The binder covers a surface of bacterial 8-oxo-dGTP diphosphatase made mostly of strands and loops, where exposed aromatic and proline side chains lie among charged ones. It is a helical minibinder of 82 residues.

Target sequence: MIDVAAGVIIHNGKILIARRKVPGFSDEMWEFPGGKIRTGETPEQCLVREIREELDMEVEVIGFIGESIYKYPNRTIRLLAYVVRWLDGEPRLKDHSAVSWVSPDALDKYEFAPADVPIVRLIVESTNILSPKKANN

Starting binder: SFTKEEQQRLIQILQEALEKKLNGEDEDWKALIREAGKKYSPEQVDRAFKLLFHEAKFDGYDKDPDFREAMREGVEFWFSLQ

The predicted pose of the binder on its target:
Amino acid sequence: MIDVAAGVIIHNGKILIARRKVPGFSDEMWEFPGGKIRTGETPEQCLVREIREELDMEVEVIGFIGESIYKYPNRTIRLLAYVVRWLDGEPRLKDHSAVSWVSPDALDKYEFAPADVPIVRLIVESTNILSPKKANN
Amino acid sequence: SFTKEEQQRLIQILQEALEKKLNGEDEDWKALIREAGKKYSPEQVDRAFKLLFHEAKFDGYDKDPDFREAMREGVEFWFSLQ
């Protein structure tokens, strides 16, 4: 089982999604930035590293959303999804053909890689992901 | 119909083709892609190539220049059959 971290980067009520370049294709699937968690690395450290490497963004992990299990032919992926706050830097297109800031209710208009689809469901089911719950009873 | 198991099998066929290309087995890798096109629709093969590349991200091979070139050439050959 391979542990993978995925970052739901939030800013001004929207979520950053990215469309990865696939060699030879011009029509690629959307994903949440992230990658394989290295030995000795926390999921939070992984996300800070991966998002800096892929997008030149500095971020801070602020919460866990959930996990999902995705099975490939020869391995199983445990995807750990986190809310991350954008701190600094401008998104740069290195390994991606596009980035987009999308409201949670518009995510279903995008075709995501199969491993990322469960993250979309977790986001849609959590109405407070972008506006942390206030203690006002 | 096209099940998740059949999609996985198609991904494995394309992965084998790219491995043979990397090993210099030119006749074998083209034959595998051609046979995939006889059995599966263009949309299914396109998607399997994309999934193969996304899967490589989890192993860290998506940035390997030899793998990326094999991927590009495999896809270009596939498009030439269409």
């Amino acid at each position: 089982m391979i542990d993978v971290a995925a970052g739901v980067i939030i800013h001004n009520g929207k979520i950053l999604i990215a469309r990865r370049k696939v060699p030879g294709f011009s029509d690629e699937m959307w994903e949440f930035p992230g990658g394989k968690i290295r030995t000795g690395e926390t999921p939070e450290q992984c996300l800070v590293r991966e998002i800096r490497e892929e997008l030149d963004m500095e971020v801070e992990v602020i919460g866990f959303i959930g996990e999902s299990i995705y099975k490939y032919p020869n391995r199983t992926i445990r995807l750990l999804a986190y809310v991350v706050r954008w701190l600094d830097g401008e998104p740069r297109l290195k390994d991606h053909s596009a980035v987009s800031w999308v409201s949670p209710d518009a995510l279903d208009k995008y075709e995501f890689a199969p491993a990322d689809v469960p993250i979309v469901r977790l986001i849609v089911e959590s109405t407070n992901i972008l506006s942390p719950k206030k203690a006002n009873n | 119909s096209f099940t998740k198991e059949e999609q996985q099998r198609l991904i494995q066929i394309l992965q084998e083709a790219l491995e043979k290309k990397l090993n210099g087995e030119d006749e074998d890798w083209k034959a595998l892609i051609r046979e995939a096109g006889k059995k599966y629709s263009p949309e299914q093969v396109d998607r399997a190539f994309k999934l193969l590349f996304h899967e490589a991200k989890f192993d860290g091979y998506d940035k390997d220049p030899d793998f990326r070139e094999a991927m590009r050439e495999g896809v270009e050959f596939w498009f030439s059959l269409q």

The binder's third helix runs across this surface, from the target's Phe25 to its Tyr72 and Arg75. The first helix meets target Pro73, and the fourth lies along the target loop from Pro23 to Phe25. All structures and effects on binding described here are computed, and none is measured in a laboratory. Each variant carries replacements in the binder and is compared with the parent, the best design so far.

## Variant 1: positions 68 and 79

Arg68→Glu and Phe79→Lys alter the fourth helix, where the arginine grazes target Pro23 and the phenylalanine rests on target Phe25. Predicted affinity rises, and this variant becomes the parent. Glu68 remains peripheral, while Lys79 keeps the Phe25 contact and adds a hydrogen bond to the backbone of target Gly24. Lysine's long chain and polar tip may suit this loop, though either replacement could be responsible.

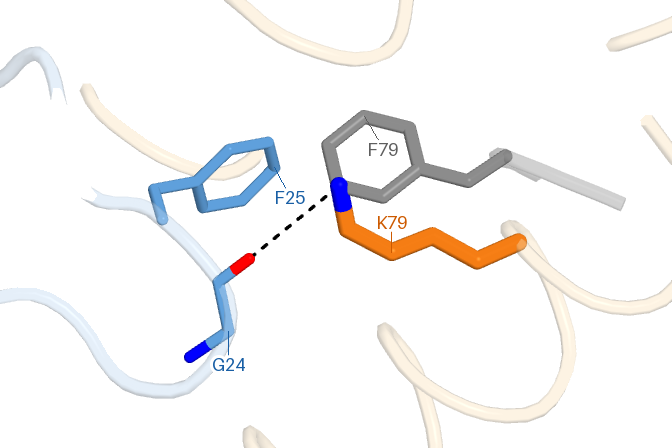
Phe79→Lys beside target Gly24 and Phe25, with the old side chain gray, the new one orange and target residues blue. In every panel, a dashed line is a polar contact in that particular model; only those that persist from model to model count as bonds in the text.

## Variant 2: positions 47 and 55

Arg47→Tyr removes a salt bridge to target Glu111, and Glu55→Val removes a hydrogen bond to target Tyr72. The variant scores level with the parent and is not kept. Tyr47 lies against target Met29, and Val55 against target Tyr72 and Arg75, so nonpolar contact perhaps offsets the lost polar bonds.

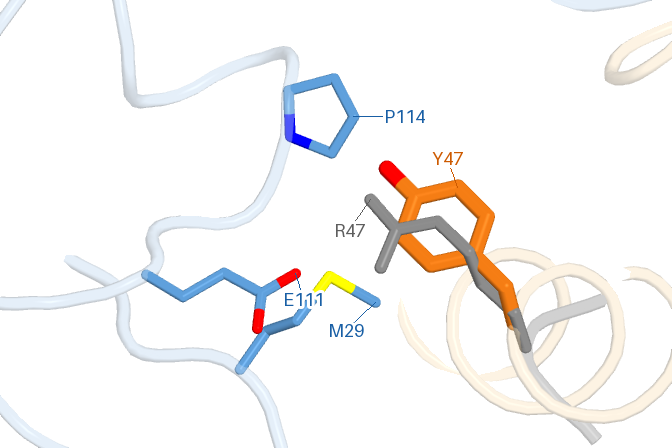
Arg47→Tyr with target Met29, Glu111 and Pro114.

## Variant 3: positions 46 and 75

Asp46→Leu and Val75→Phe change two residues that touch target Phe25, the valine also meeting Gly24. The calculation disfavors the pair, and the parent stays. Both new side chains keep those partners, but binder Glu55 and Lys57 each lose a hydrogen bond. Added bulk at the loop may displace the binder.

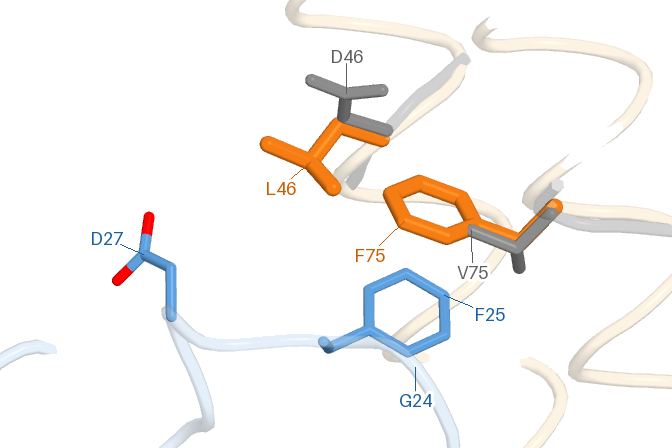
Val75→Phe and Asp46→Leu near target Gly24, Phe25 and Asp27, with the old binder laid onto the new pose.

## Variant 4: position 4

Lys4→Leu replaces a first-helix residue that only brushes target Tyr70. Predicted affinity falls, so the lysine is retained. Leucine makes equally little contact, while distant binder Lys50 loses its salt bridge and other contacts with target Asp27. The local contacts do not explain this result.

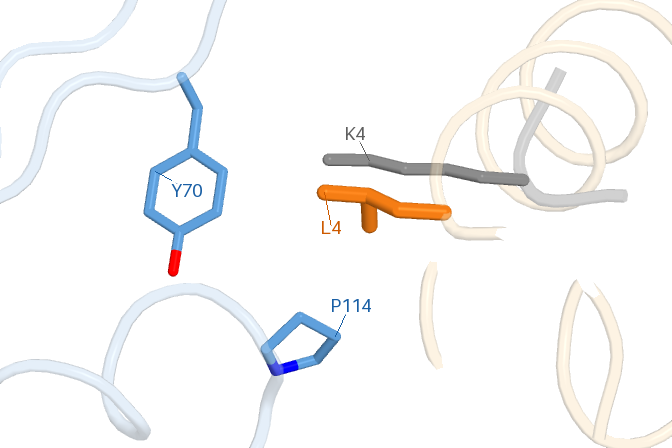
Lys4→Leu with target Tyr70 and Pro114.

## Variant 5: position 75

Val75→Trp enlarges the side chain resting on target Gly24 and Phe25. This variant scores below the parent and is dropped. Tryptophan touches only Phe25, binder Asp46 loses that same partner, and the hydrogen bonds lost in variant 3 disappear again. Together, the two variants suggest that position 75 has little room for an aromatic ring.

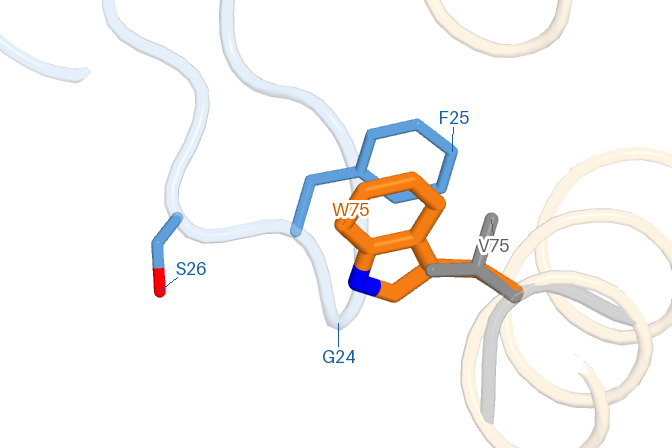
Val75→Trp near target Gly24, Phe25 and Ser26, with the old binder laid onto the new pose.

## Variant 6: positions 54 and 71

His54→Gln and Met71→Arg come together. The histidine contacts target Met29, Glu31 and Ala113, hydrogen bonding to Glu31, and the methionine lies on target Pro23. Predicted affinity falls sharply, and neither is kept. Gln54 trades Met29 and Glu31 for target Tyr72. Arg71 still reaches Pro23, but binder Phe53 no longer does. A charge beside this nonpolar patch may be costly, although the two effects cannot be separated.

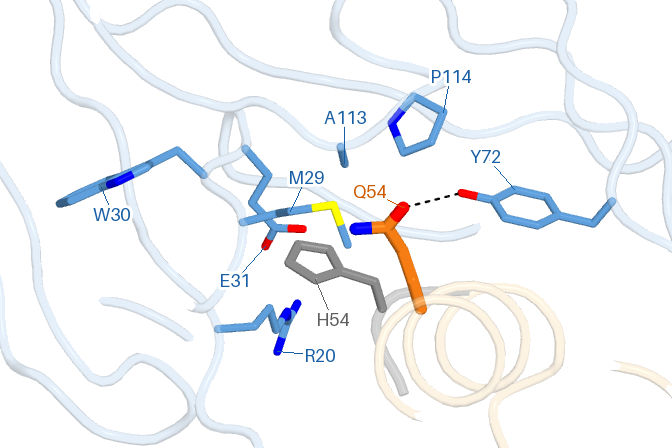
His54→Gln among target Arg20, Met29, Glu31, Tyr72 and Ala113.

## Variant 7: position 72

Arg72→Lys changes another binder residue touching target Pro23. The calculation shows no real preference, and the arginine stays. Lysine makes the same contact, presumably because both side chains offer a long aliphatic stem and a positive charge.

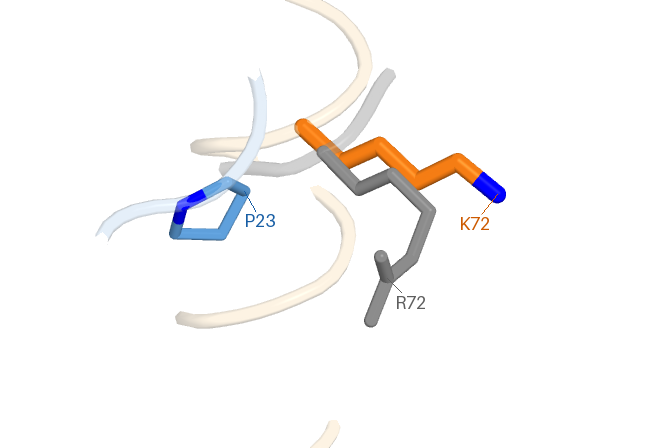
Arg72→Lys beside target Pro23.

## Variant 8: positions 8 and 12

Gln8→Asn and Gln12→Arg lie on the first helix. In the parent, Gln8 skims target Tyr72 and Pro73, and Gln12 rests on Pro73. The pair is expected to enhance affinity and is carried forward. Both new residues contact Pro73, as does binder Ile11, while binder Lys4 settles against target Tyr70 and hydrogen bonds to the backbone of target Lys71. A closer fit of the whole helix probably outweighs several contacts lost by the third helix.

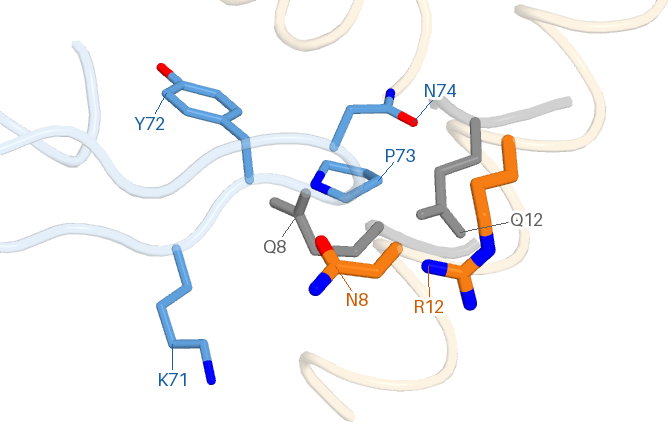
Gln8→Asn and Gln12→Arg beside target Lys71, Tyr72, Pro73 and Asn74.

## Variant 9: positions 53 and 55

Phe53→Tyr adds a hydroxyl to a ring lying on target Val22 and Pro23. Glu55→Gln neutralizes a residue that now touches target Tyr72, hydrogen bonds to Asn74 and Arg75, and forms a salt bridge with the latter. The variant scores far below the parent and is discarded. Tyr53 keeps its partners, but Gln55 retains only Tyr72, and binder Lys4 loses its hold. Valine was tolerated at 55 in a parent without this polar network, so the glutamate's value may depend on context. The new hydroxyl could also contribute.

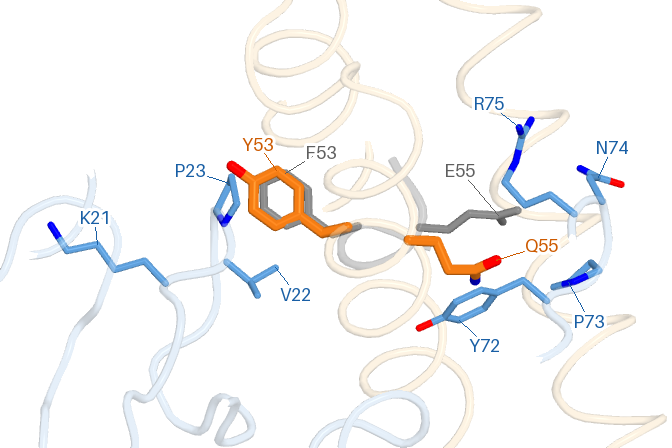
Glu55→Gln and Phe53→Tyr with target Val22, Pro23, Tyr72, Asn74 and Arg75.

## Variant 10: position 54

His54→Thr shortens a residue that now leans on target Arg20 and Met29. Predicted affinity holds steady, and the parent is unchanged. Threonine scarcely reaches target Met29 and Tyr72, which suggests that the histidine's contacts contribute little in this parent.

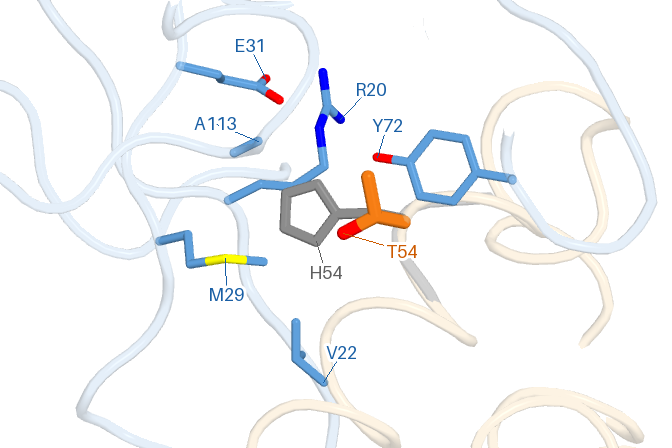
His54→Thr among target Arg20, Met29, Glu31 and Tyr72.

## Variant 11: positions 51 and 58

Leu51→Trp and Phe58→Trp enlarge two hydrophobic residues of the third helix. The leucine touches target Met29, Tyr72 and Pro114, and the phenylalanine touches target Val4, Tyr72 and Ile77. The calculation strongly disfavors the pair, which is set aside. Trp58 adds target Gly35, but Trp51 loses Tyr72 and binder Lys4 again detaches. One or both rings are probably too large for the existing fit.

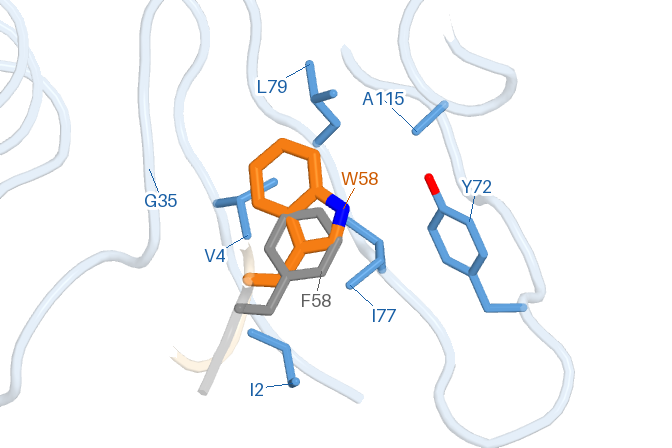
Phe58→Trp among target Val4, Gly35, Tyr72 and Ile77.

## Variant 12: positions 51 and 72

Leu51→Val shortens the residue spanning target Met29, Tyr72 and Pro114, while Arg72→Lys recurs beside target Pro23. The pair is expected to reduce affinity greatly and is not adopted. Lys72 keeps its contact, but Val51 misses Tyr72, and binder Lys4 comes loose. Since Arg72→Lys alone was neutral in an earlier parent, the valine is the likelier cause. Leucine's shape appears to matter, as both larger and smaller substitutes lose the tyrosine.

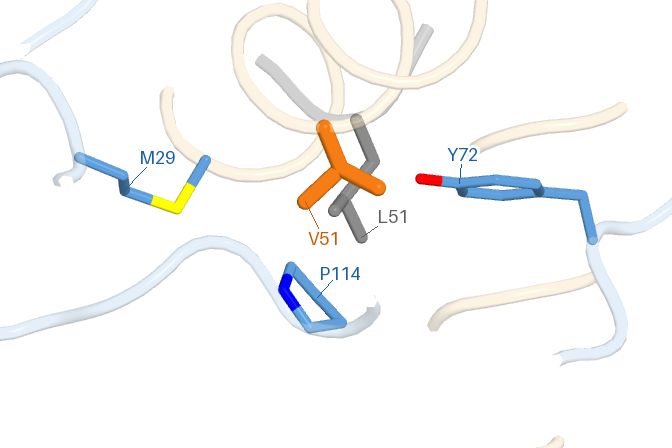
Leu51→Val with target Met29, Tyr72 and Pro114.

## Variant 13: positions 15 and 57

Gln15→Phe removes a hydrogen bond to target Asn74. Lys57→Tyr removes a salt bridge to target Glu31, along with a positive charge close to target Arg20. Predicted affinity falls steeply, and the parent stands. Phe15 finds no stable partner. Tyr57 touches target Arg20 and Gly35 and hydrogen bonds to target Gly34 and Glu54, while binder Phe58 loses target Tyr72. The new contacts apparently fail to compensate for the old ones.

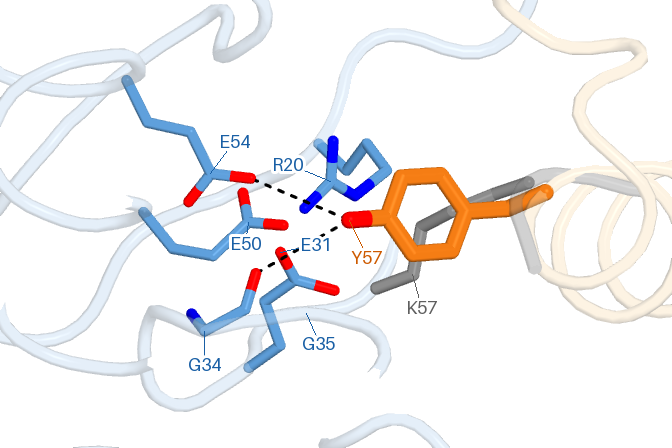
Lys57→Tyr among target Arg20, Glu31, Gly34, Gly35 and Glu54.

## Variant 14: position 71

Met71→Phe places a ring where methionine meets target Pro23. The calculation favors this variant, which becomes the parent. Phe71 covers both Pro23 and target Val22, although binder Lys79 gives up its hydrogen bond to target Gly24. Broader nonpolar contact is the likely benefit, consistent with the poor result for the pair that put arginine here.

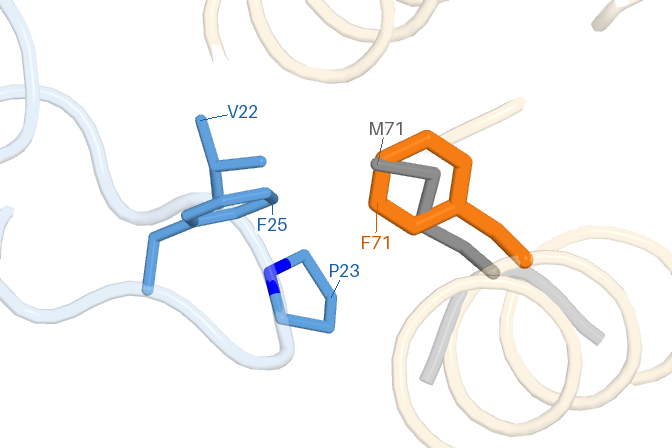
Met71→Phe beside target Val22, Pro23 and Phe25.

## Variant 15: position 54

His54→Phe exchanges the ring lying against target Arg20 and Met29. The variant scores about the same as the parent and is not retained. Phenylalanine keeps both partners and adds target Val22 and Ala113. With threonine also neutral, the extent of contact here seems to matter little.

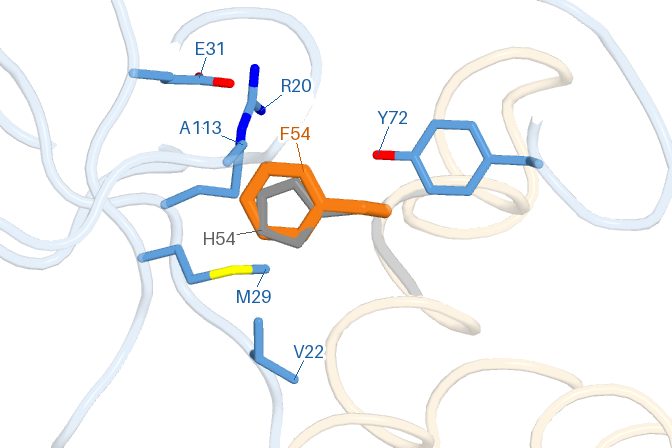
His54→Phe among target Arg20, Val22, Met29 and Ala113.

## Variant 16: position 16

Glu16→Ala trims a first-helix residue with no lasting target contact. Predicted affinity is essentially unchanged, so the glutamate stays. Alanine makes no stable contact either, as expected for a position outside the interface.

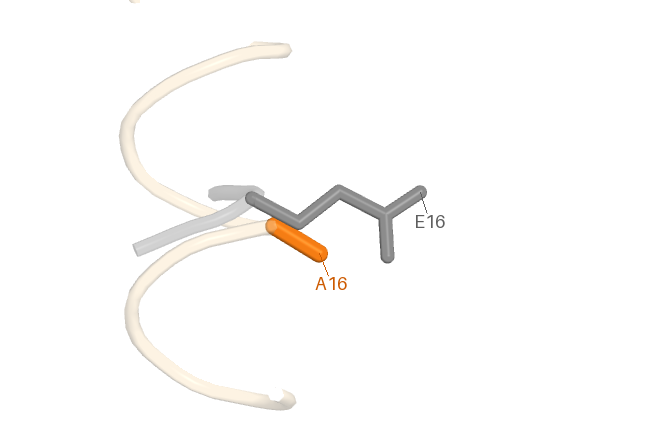
Glu16→Ala, with no target residue close enough to be drawn.

## Variant 17: position 4

Lys4→Leu returns in a parent whose lysine rests on target Tyr70 and hydrogen bonds to the backbone of target Lys71. This time the variant scores alongside the parent, which is retained. Leucine keeps the Tyr70 contact, while binder Gln7 and Asn8 form hydrogen bonds to Tyr70 and the Lys71 backbone, respectively. These neighbors may compensate, and the contrast with variant 4 shows that a replacement's predicted effect can depend on the parent.

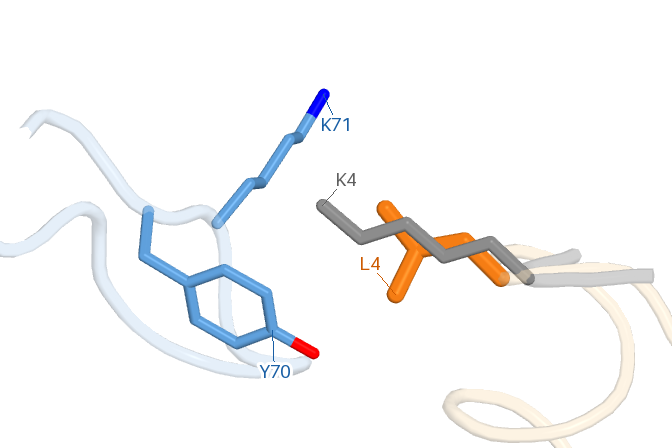
Lys4→Leu beside target Tyr70 and Lys71.

## The final design and its interface

The best design is variant 14, which combines Gln8→Asn, Gln12→Arg, Arg68→Glu, Met71→Phe and Phe79→Lys. It scores far above the starting binder, and its interface is predicted with confidence.

Final binder: SFTKEEQNRLIRILQEALEKKLNGEDEDWKALIREAGKKYSPEQVDRAFKLLFHEAKFDGYDKDPDFEEAFREGVEFWKSLQ

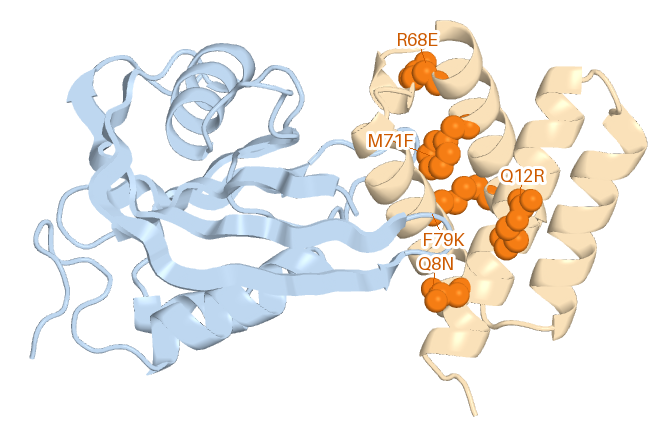
The final complex, with the target pale blue, the binder pale orange and side chains that differ from the start shown as orange spheres.

The predictions favor nonpolar side chains of well-matched size at the center of this interface. Binder Leu51 spans target Met29, Tyr72 and Pro114, and binder Phe58 meets target Val4, Tyr72 and Ile77. The target's Val22 and Pro23 are covered by phenylalanines at binder positions 53 and 71, the latter being the only replacement favored on its own. Beside target Gly24 and Phe25, the calculation prefers a compact valine at 75 and accepts lysine at 79.

Around this core, the favored design holds its first helix against target Tyr70 to Asn74 through Lys4, Asn8, Ile11 and Gln15. It also pairs binder Lys50 with target Asp27, binder Lys57 with target Glu31, and binder Glu55 with target Asn74 and Arg75. Position 16 tolerates alanine, 54 threonine or phenylalanine, and 72 lysine, all without predicted gain.

The predictions argue against aromatic bulk at 75 and against resizing Leu51. With less certainty about the individual replacements, since each was tested in a pair, they also disfavor tryptophan at 58, arginine at 71, tyrosine at 53 or 57, and giving up the polar contacts of Gln15 and Glu55.